Side-chain substitutions in a nanobody against a STAS domain-containing protein

The target is a STAS domain-containing protein from Anaerolineae.

Target sequence: MGFEVNWLIPERVIGIEASGTITEADLMWLNDVLYDSMEEQSLHIVYDASAVQKPFLDLERRAQLLPALTDERMGWMVIVNTVSPVLHFLTTSFASKIKRPIAGATNIEEAMATLSHLDATLATSIEDIA

Starting nanobody, numbered sequentially along the chain: QVQLVESGGGLVQPGRSLRLSCAASGYIIKSKLMAWYRQAPGKQRELVASIFRNGKIHYADSVKGRFTISRDNGKNTVYLQMNSLKPEDTAVYYCNVLSNKYWGQGTQVTVSS

Structure prediction before any mutation:
Amino acid sequence: MGFEVNWLIPERVIGIEASGTITEADLMWLNDVLYDSMEEQSLHIVYDASAVQKPFLDLERRAQLLPALTDERMGWMVIVNTVSPVLHFLTTSFASKIKRPIAGATNIEEAMATLSHLDATLATSIEDIA
Amino acid sequence: QVQLVESGGGLVQPGRSLRLSCAASGYIIKSKLMAWYRQAPGKQRELVASIFRNGKIHYADSVKGRFTISRDNGKNTVYLQMNSLKPEDTAVYYCNVLSNKYWGQGTQVTVSS
Repeated sequence: MGFEVNWLIPERVIGIEASGTITEADLMWLNDVLYDSMEEQSLHIVYDASAVQKPFLDLERRAQLLPALTDERMGWMVIVNTVSPVLHFLTTSFASKIKRPIAGATNIEEAMATLSHLDATLATSIEDIA
Repeated sequence: QVQLVESGGGLVQPGRSLRLSCAASGYIIKSKLMAWYRQAPGKQRELVASIFRNGKIHYADSVKGRFTISRDNGKNTVYLQMNSLKPEDTAVYYCNVLSNKYWGQGTQVTVSS
């Protein structure tokens, strides 16, 4: 439990699935993954917290453990599959605290469409990956 | 195309050691996050160990001090040295790379008296 990650668009869009109880060790691991994933162009995130049972509530400490999210190479964060108002509020409050651009989508397909509208260079990256 | 092949599993008694290997083809592993996962029957797959491009390493608490992940860039291979094995370590072990959408067959580790 914690985080699982995968590329949705290599080097450009990383999918993050959160589940169970989110610990400090999970956040530290994710931070290292995010730094490891950064290249020259902006890195966007599609975040799915729908399987989280116990979120990490201390937003100040969360920000301290995730400095990668304030890196200038980070792009948009798109939140998917969230029906919990509490989890949505915590995620958007955190994004606002660290000044991270954020959007919502129903599912991954809509998230990818949203990102393509927000960052036109993603269409080029999709074609280059073919 | 990326291919990862796990090997080195087997049946061993508690307290013994095994070394798992993950051989890669179609890419260079020194530039990638590499990880070992395991899945026991009826349980969710869990992360065991990670080695990052910059050499940083992370372990699950259940294996800290007993398992060691390493990478041999000359052989394009990632290893998991498993010491002091316990019955709770019984699982299929998989290696994986970030961006790999599929999972191979893995290698079975069985720790039994």

All structures and binding changes here are computed predictions, not laboratory measurements.

Mutant 1. Next to the starting design, the Phe52→Trp variant is predicted to bind the target far worse. The binder's Phe52, in CDR2, lies against Trp29, Asp32, Val33 and Asp36 of a target helix. With tryptophan, no reliable complex emerges, perhaps because the double ring is too large for this site.

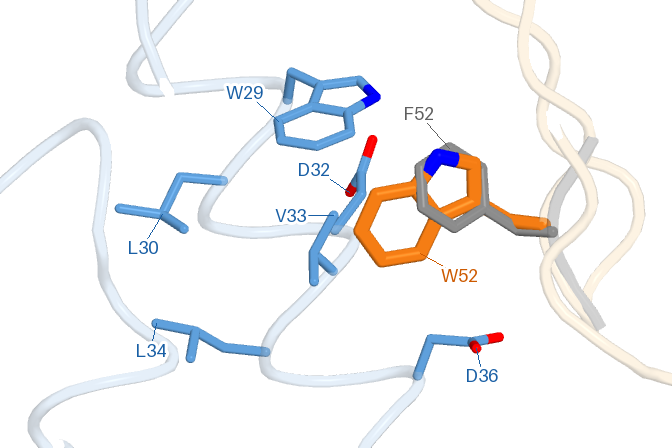
Phe52→Trp is overlaid on the earlier pose near target Trp29, Asp32, Val33 and Asp36, with the old side chain gray, the new one orange and target residues blue. These views use one predicted model apiece and draw its polar contacts as dashes; some don't hold up in repeat predictions, and the text doesn't count them.

Mutant 2. For Phe52→Asn, predicted binding moves sharply downward. The binder again finds no dependable placement. A small polar amide probably cannot replace the phenyl ring's nonpolar contact with target Trp29 and Val33.

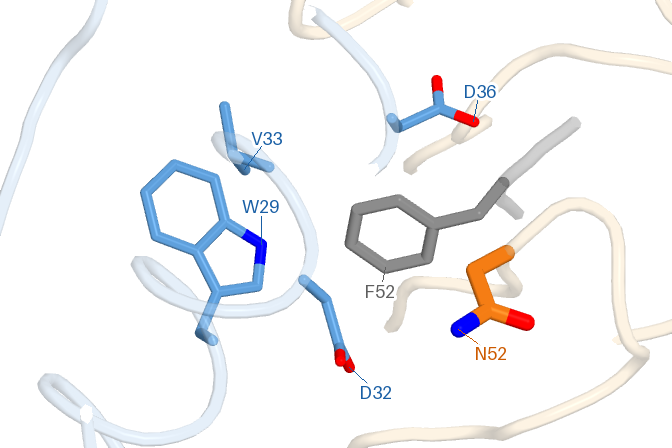
Phe52→Asn is shown with target Trp29, Asp32, Val33 and Asp36.

Mutant 3. The Ser50→Ala + Arg53→Lys + Leu98→Gln variant's predicted affinity decreases greatly. In CDR2, Ser50 hydrogen-bonds to target Trp29, while Arg53 forms salt bridges with Asp36 and Glu39 and hydrogen bonds with Asp36. In CDR3, Leu98 rests on the target strand from Val5 to Trp7. The mutant removes a hydroxyl, exchanges guanidinium for an amine and makes a nonpolar contact polar. Its pose is uncertain, and no single substitution can be blamed.

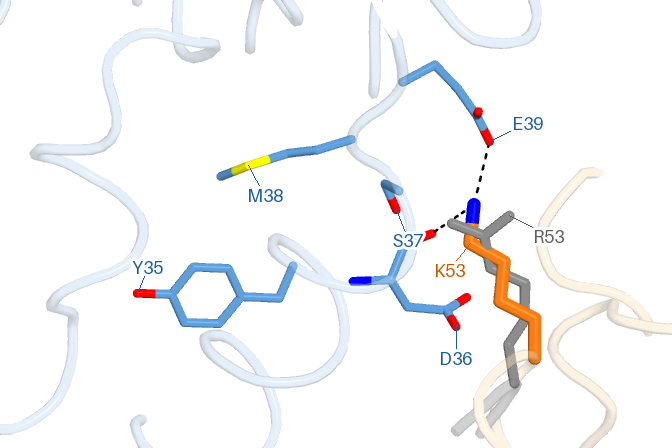
Arg53→Lys is shown with target residues Tyr35 to Glu39.

Mutant 4. With Asn54→Phe + Ser99→Ala + Lys101→Arg, the binder's modelled hold on the target loosens greatly. Asn54 only grazes target Asp36, Ser99 lies against Trp7, and Lys101 has no consistent partner. These modest contacts do not explain why the complex can no longer be placed reliably.

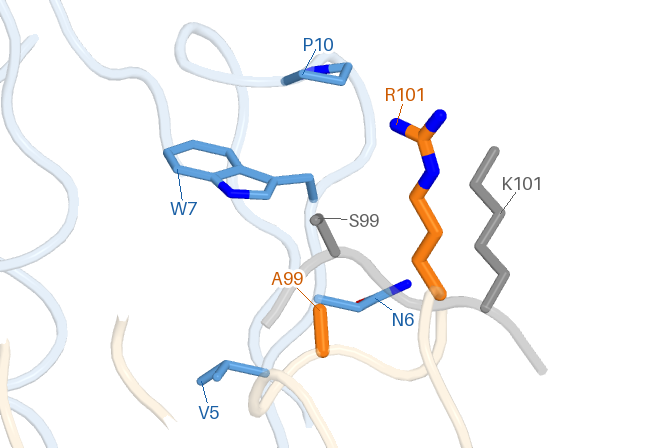
Lys101→Arg and Ser99→Ala are overlaid on the earlier pose near target Val5, Asn6, Trp7 and Pro10.

Mutant 5. Next to the running best, still the starting design, Phe52→Val + Lys56→Tyr + Leu98→Lys is predicted to bind far worse. It removes the ring at 52, takes away the charge that pairs Lys56 with target Asp32, and puts a charge where leucine met the strand. Any of these could contribute, and no trustworthy pose remains to distinguish them.

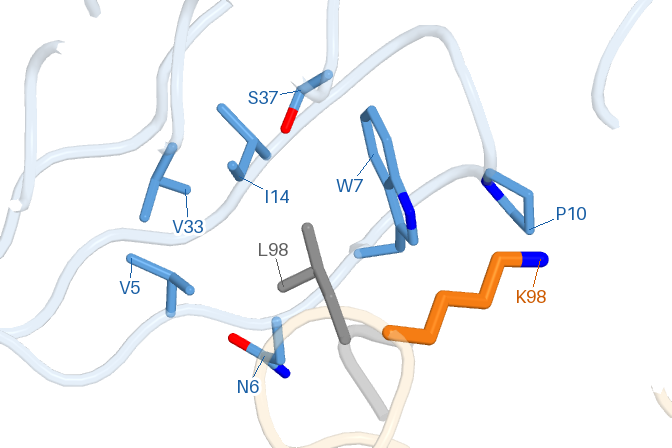
Leu98→Lys is overlaid on the earlier pose near target Val5, Asn6 and Trp7.

Mutant 6. Phe52→Asn + Arg53→Tyr + Ser99→Asn sends predicted binding steeply downward. The binding geometry is unresolved. Tyrosine cannot make arginine's salt bridges with target Asp36 and Glu39, but Asn52 is already very damaging alone, so little can be learned about the other two substitutions.

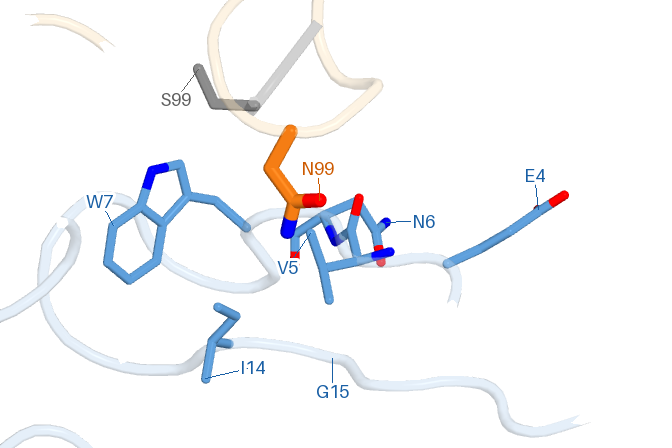
Ser99→Asn is overlaid on the earlier pose near target Val5, Asn6 and Trp7.

Mutant 7. The His58→Ile variant's expected affinity decreases. His58, in CDR2, packs against target Trp29, whereas isoleucine only brushes Trp29 and Asp32. The binder's Phe52 also loses contact with Trp29. A flat, polar ring seems to suit this part of the helix better than a branched hydrocarbon.

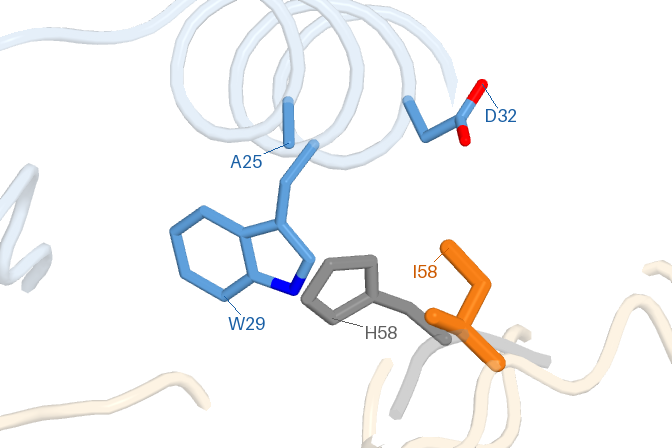
His58→Ile is shown with target Ala25, Trp29 and Asp32.

Mutant 8. With Ile57→Thr + Leu98→Asp + Ser99→Phe, the predicted hold on the target tightens. Position 57 has no stable contact before or after. Asp98 trades leucine's packing along the strand for a hydrogen bond to target Trp7. Where Ser99 met only Trp7, Phe99 reaches Val5, Trp7, Ile14 and Val33, a nonpolar patch spanning strand and helix. The binder's Leu33 also gains a backbone hydrogen bond to target Asp36, and its Asn100 settles against Asn6. Covering the patch plausibly helps, although no substitution is tested alone. All three enter the running best.

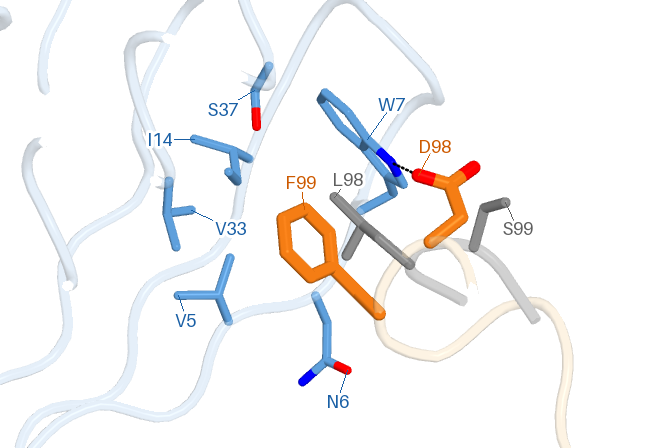
Ser99→Phe and Leu98→Asp are shown near target Val5, Trp7, Ile14 and Val33, with the old binder overlaid on the new pose.

Mutant 9. Next to the new running best, the Lys101→Thr variant is predicted to bind better. At this CDR3 position, lysine now skims target Pro10, and the shorter, neutral threonine skims Trp7. Such faint contacts do not account for the gain. Thr101 is carried forward.

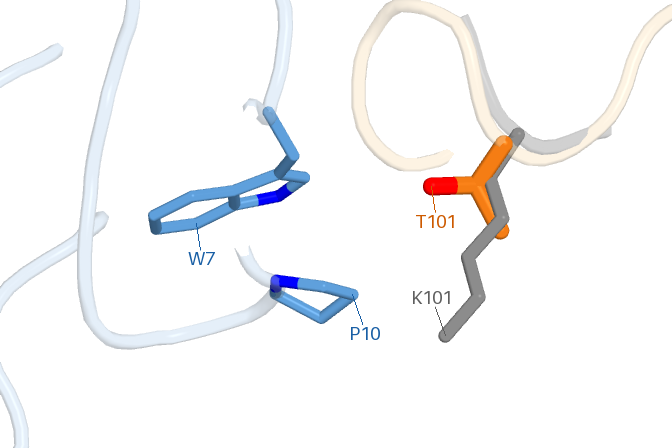
Lys101→Thr is shown with target Trp7 and Pro10.

Mutant 10. For Phe52→Tyr, computed binding moves far downward. In the running best, Phe52 sits against target Asp32, Val33 and Asp36, and adding just a hydroxyl leaves no credible pose. Together with the tryptophan and asparagine results, this suggests a close-fitting site that accepts neither extra bulk nor polarity.

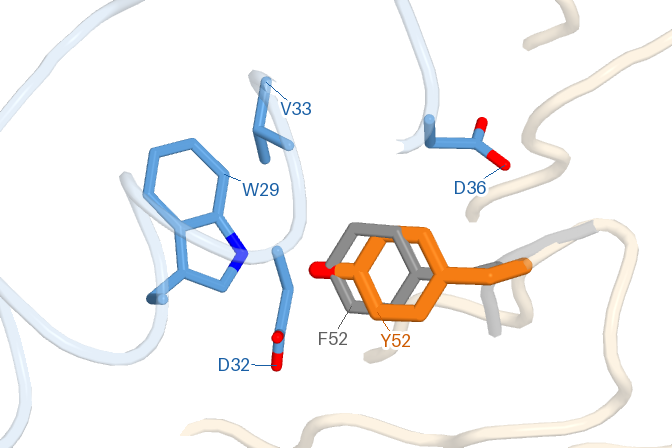
Phe52→Tyr is shown with target Trp29, Asp32, Val33 and Asp36.

Mutant 11. The Leu33→Tyr + Arg53→Tyr + Asp98→Phe variant's predicted affinity falls greatly. The binder's Leu33, in CDR1, lightly touches target Val33 and Asp36. Tyr53 gives up the charge that engages Asp36 and Glu39, and the Phe98 side chain cannot hydrogen-bond to Trp7. The model cannot place this mutant with confidence, and the three effects are inseparable.

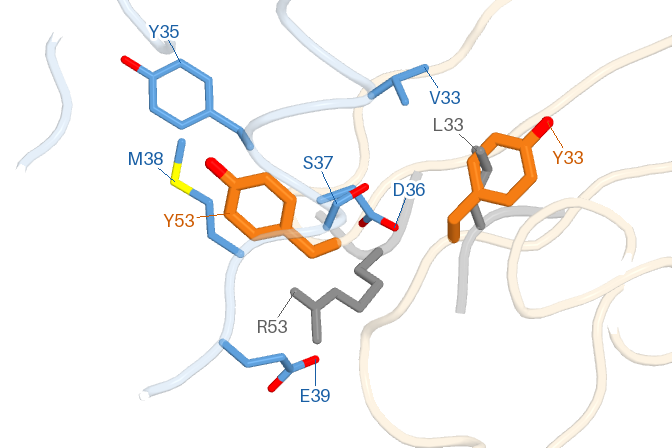
Arg53→Tyr and Leu33→Tyr are shown with target Val33, Asp36, Met38 and Glu39.

Mutant 12. With Arg53→Leu, the modelled hold loosens greatly. Arginine pairs with target Asp36 and Glu39 and hydrogen-bonds to the backbone of Asp36 and Met38. Leucine keeps only a glancing contact with Asp36. The binder's Lys32 comes to rest on Asp36 but loses a salt bridge with Glu11. This single substitution suggests that the acidic end of the helix needs arginine's charge and hydrogen-bond donors, consistent with the losses in the combinations containing Lys53 or Tyr53.

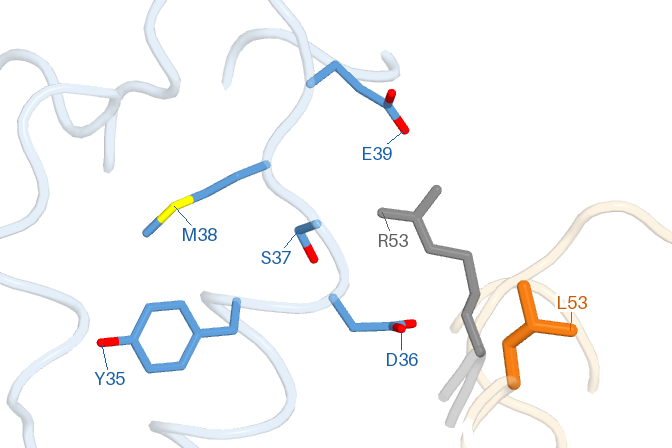
Arg53→Leu is shown with target residues Tyr35 to Glu39.

Mutant 13. Next to the running best, the Ile28→Asp variant is expected to bind better. Neither side chain at this CDR1 position makes lasting contact with the target. Elsewhere, the binder's Lys32 gains a salt bridge with target Glu39, and Phe99 gains contact with Trp29 while losing Trp7. The effect is presumably indirect, perhaps through a shift in the loop. Asp28 joins the running best.

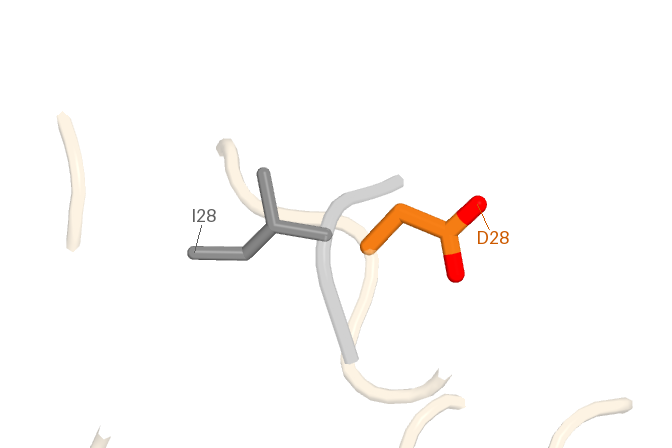
Ile28→Asp is shown with no target residue near enough to draw.

Mutant 14. Ser31→Ala moves predicted binding neither clearly up nor down. Neither residue engages the target from this CDR1 position, so the hydroxyl appears dispensable. The running best keeps Ser31.

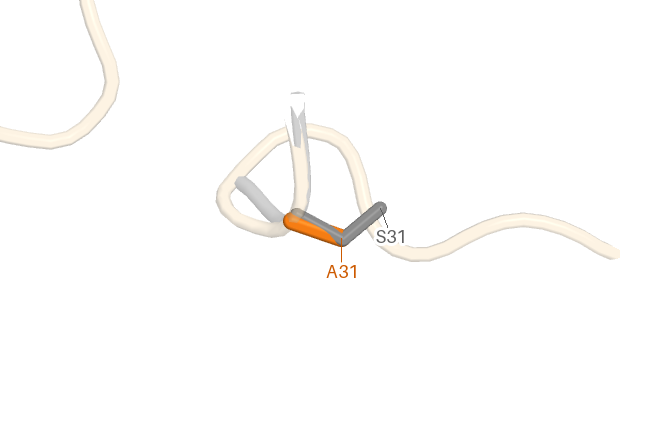
Ser31→Ala is shown with no target residue within drawing range.

Mutant 15. The Asp98→Ser variant's predicted affinity is roughly maintained. Serine preserves the hydrogen bond to target Trp7, though it loses aspartate's packing there, and the binder's Lys32 loses its salt bridge with Glu39. A hydrogen-bonding group therefore seems sufficient at 98, without a negative charge. The running best keeps Asp98.

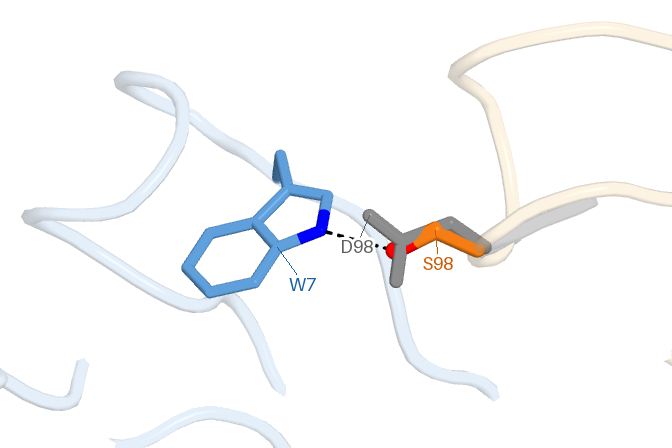
Asp98→Ser is shown with target Trp7.

The best design overall is mutant 13, which carries Ile28→Asp + Ile57→Thr + Leu98→Asp + Ser99→Phe + Lys101→Thr. It is predicted to bind far better than the starting nanobody, with a confidently modelled interface.

Final sequence: QVQLVESGGGLVQPGRSLRLSCAASGYDIKSKLMAWYRQAPGKQRELVASIFRNGKTHYADSVKGRFTISRDNGKNTVYLQMNSLKPEDTAVYYCNVDFNTYWGQGTQVTVSS

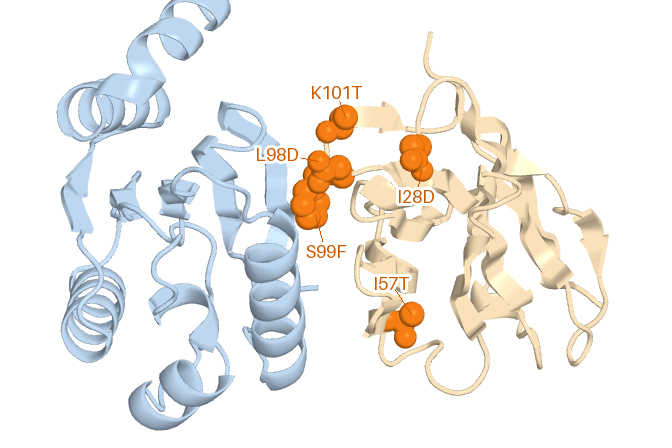
The final complex is shown with the target pale blue, the binder pale orange and the side chains that differ from the start as orange spheres.

Along the target helix, the predictions favor Phe52 against Asp32, Val33 and Asp36, and His58 against Met28, Trp29 and Asp32. The binder's Leu47 and Ser50 add packing and a hydrogen bond at Trp29. The target's acidic residues are met by positive side chains: Arg53 for Asp36 and Glu39, Lys56 for Asp32, and Lys32 for Glu11 and Glu39. Of these binder positions, only 52, 53 and 58 are tested singly.

At the target strand, the predictions favor a small hydrogen-bonding residue at binder position 98, aspartate or serine, facing Trp7. The favored design also has Phe99 covering target Val5, Trp29 and Val33, and Asn100 against Asn6 and the Trp7 backbone. Asp28 and Thr101 help in the models despite little or no direct contact. The substitutions to avoid are larger or more polar residues at 52, loss of arginine at 53, and isoleucine in place of the ring at 58.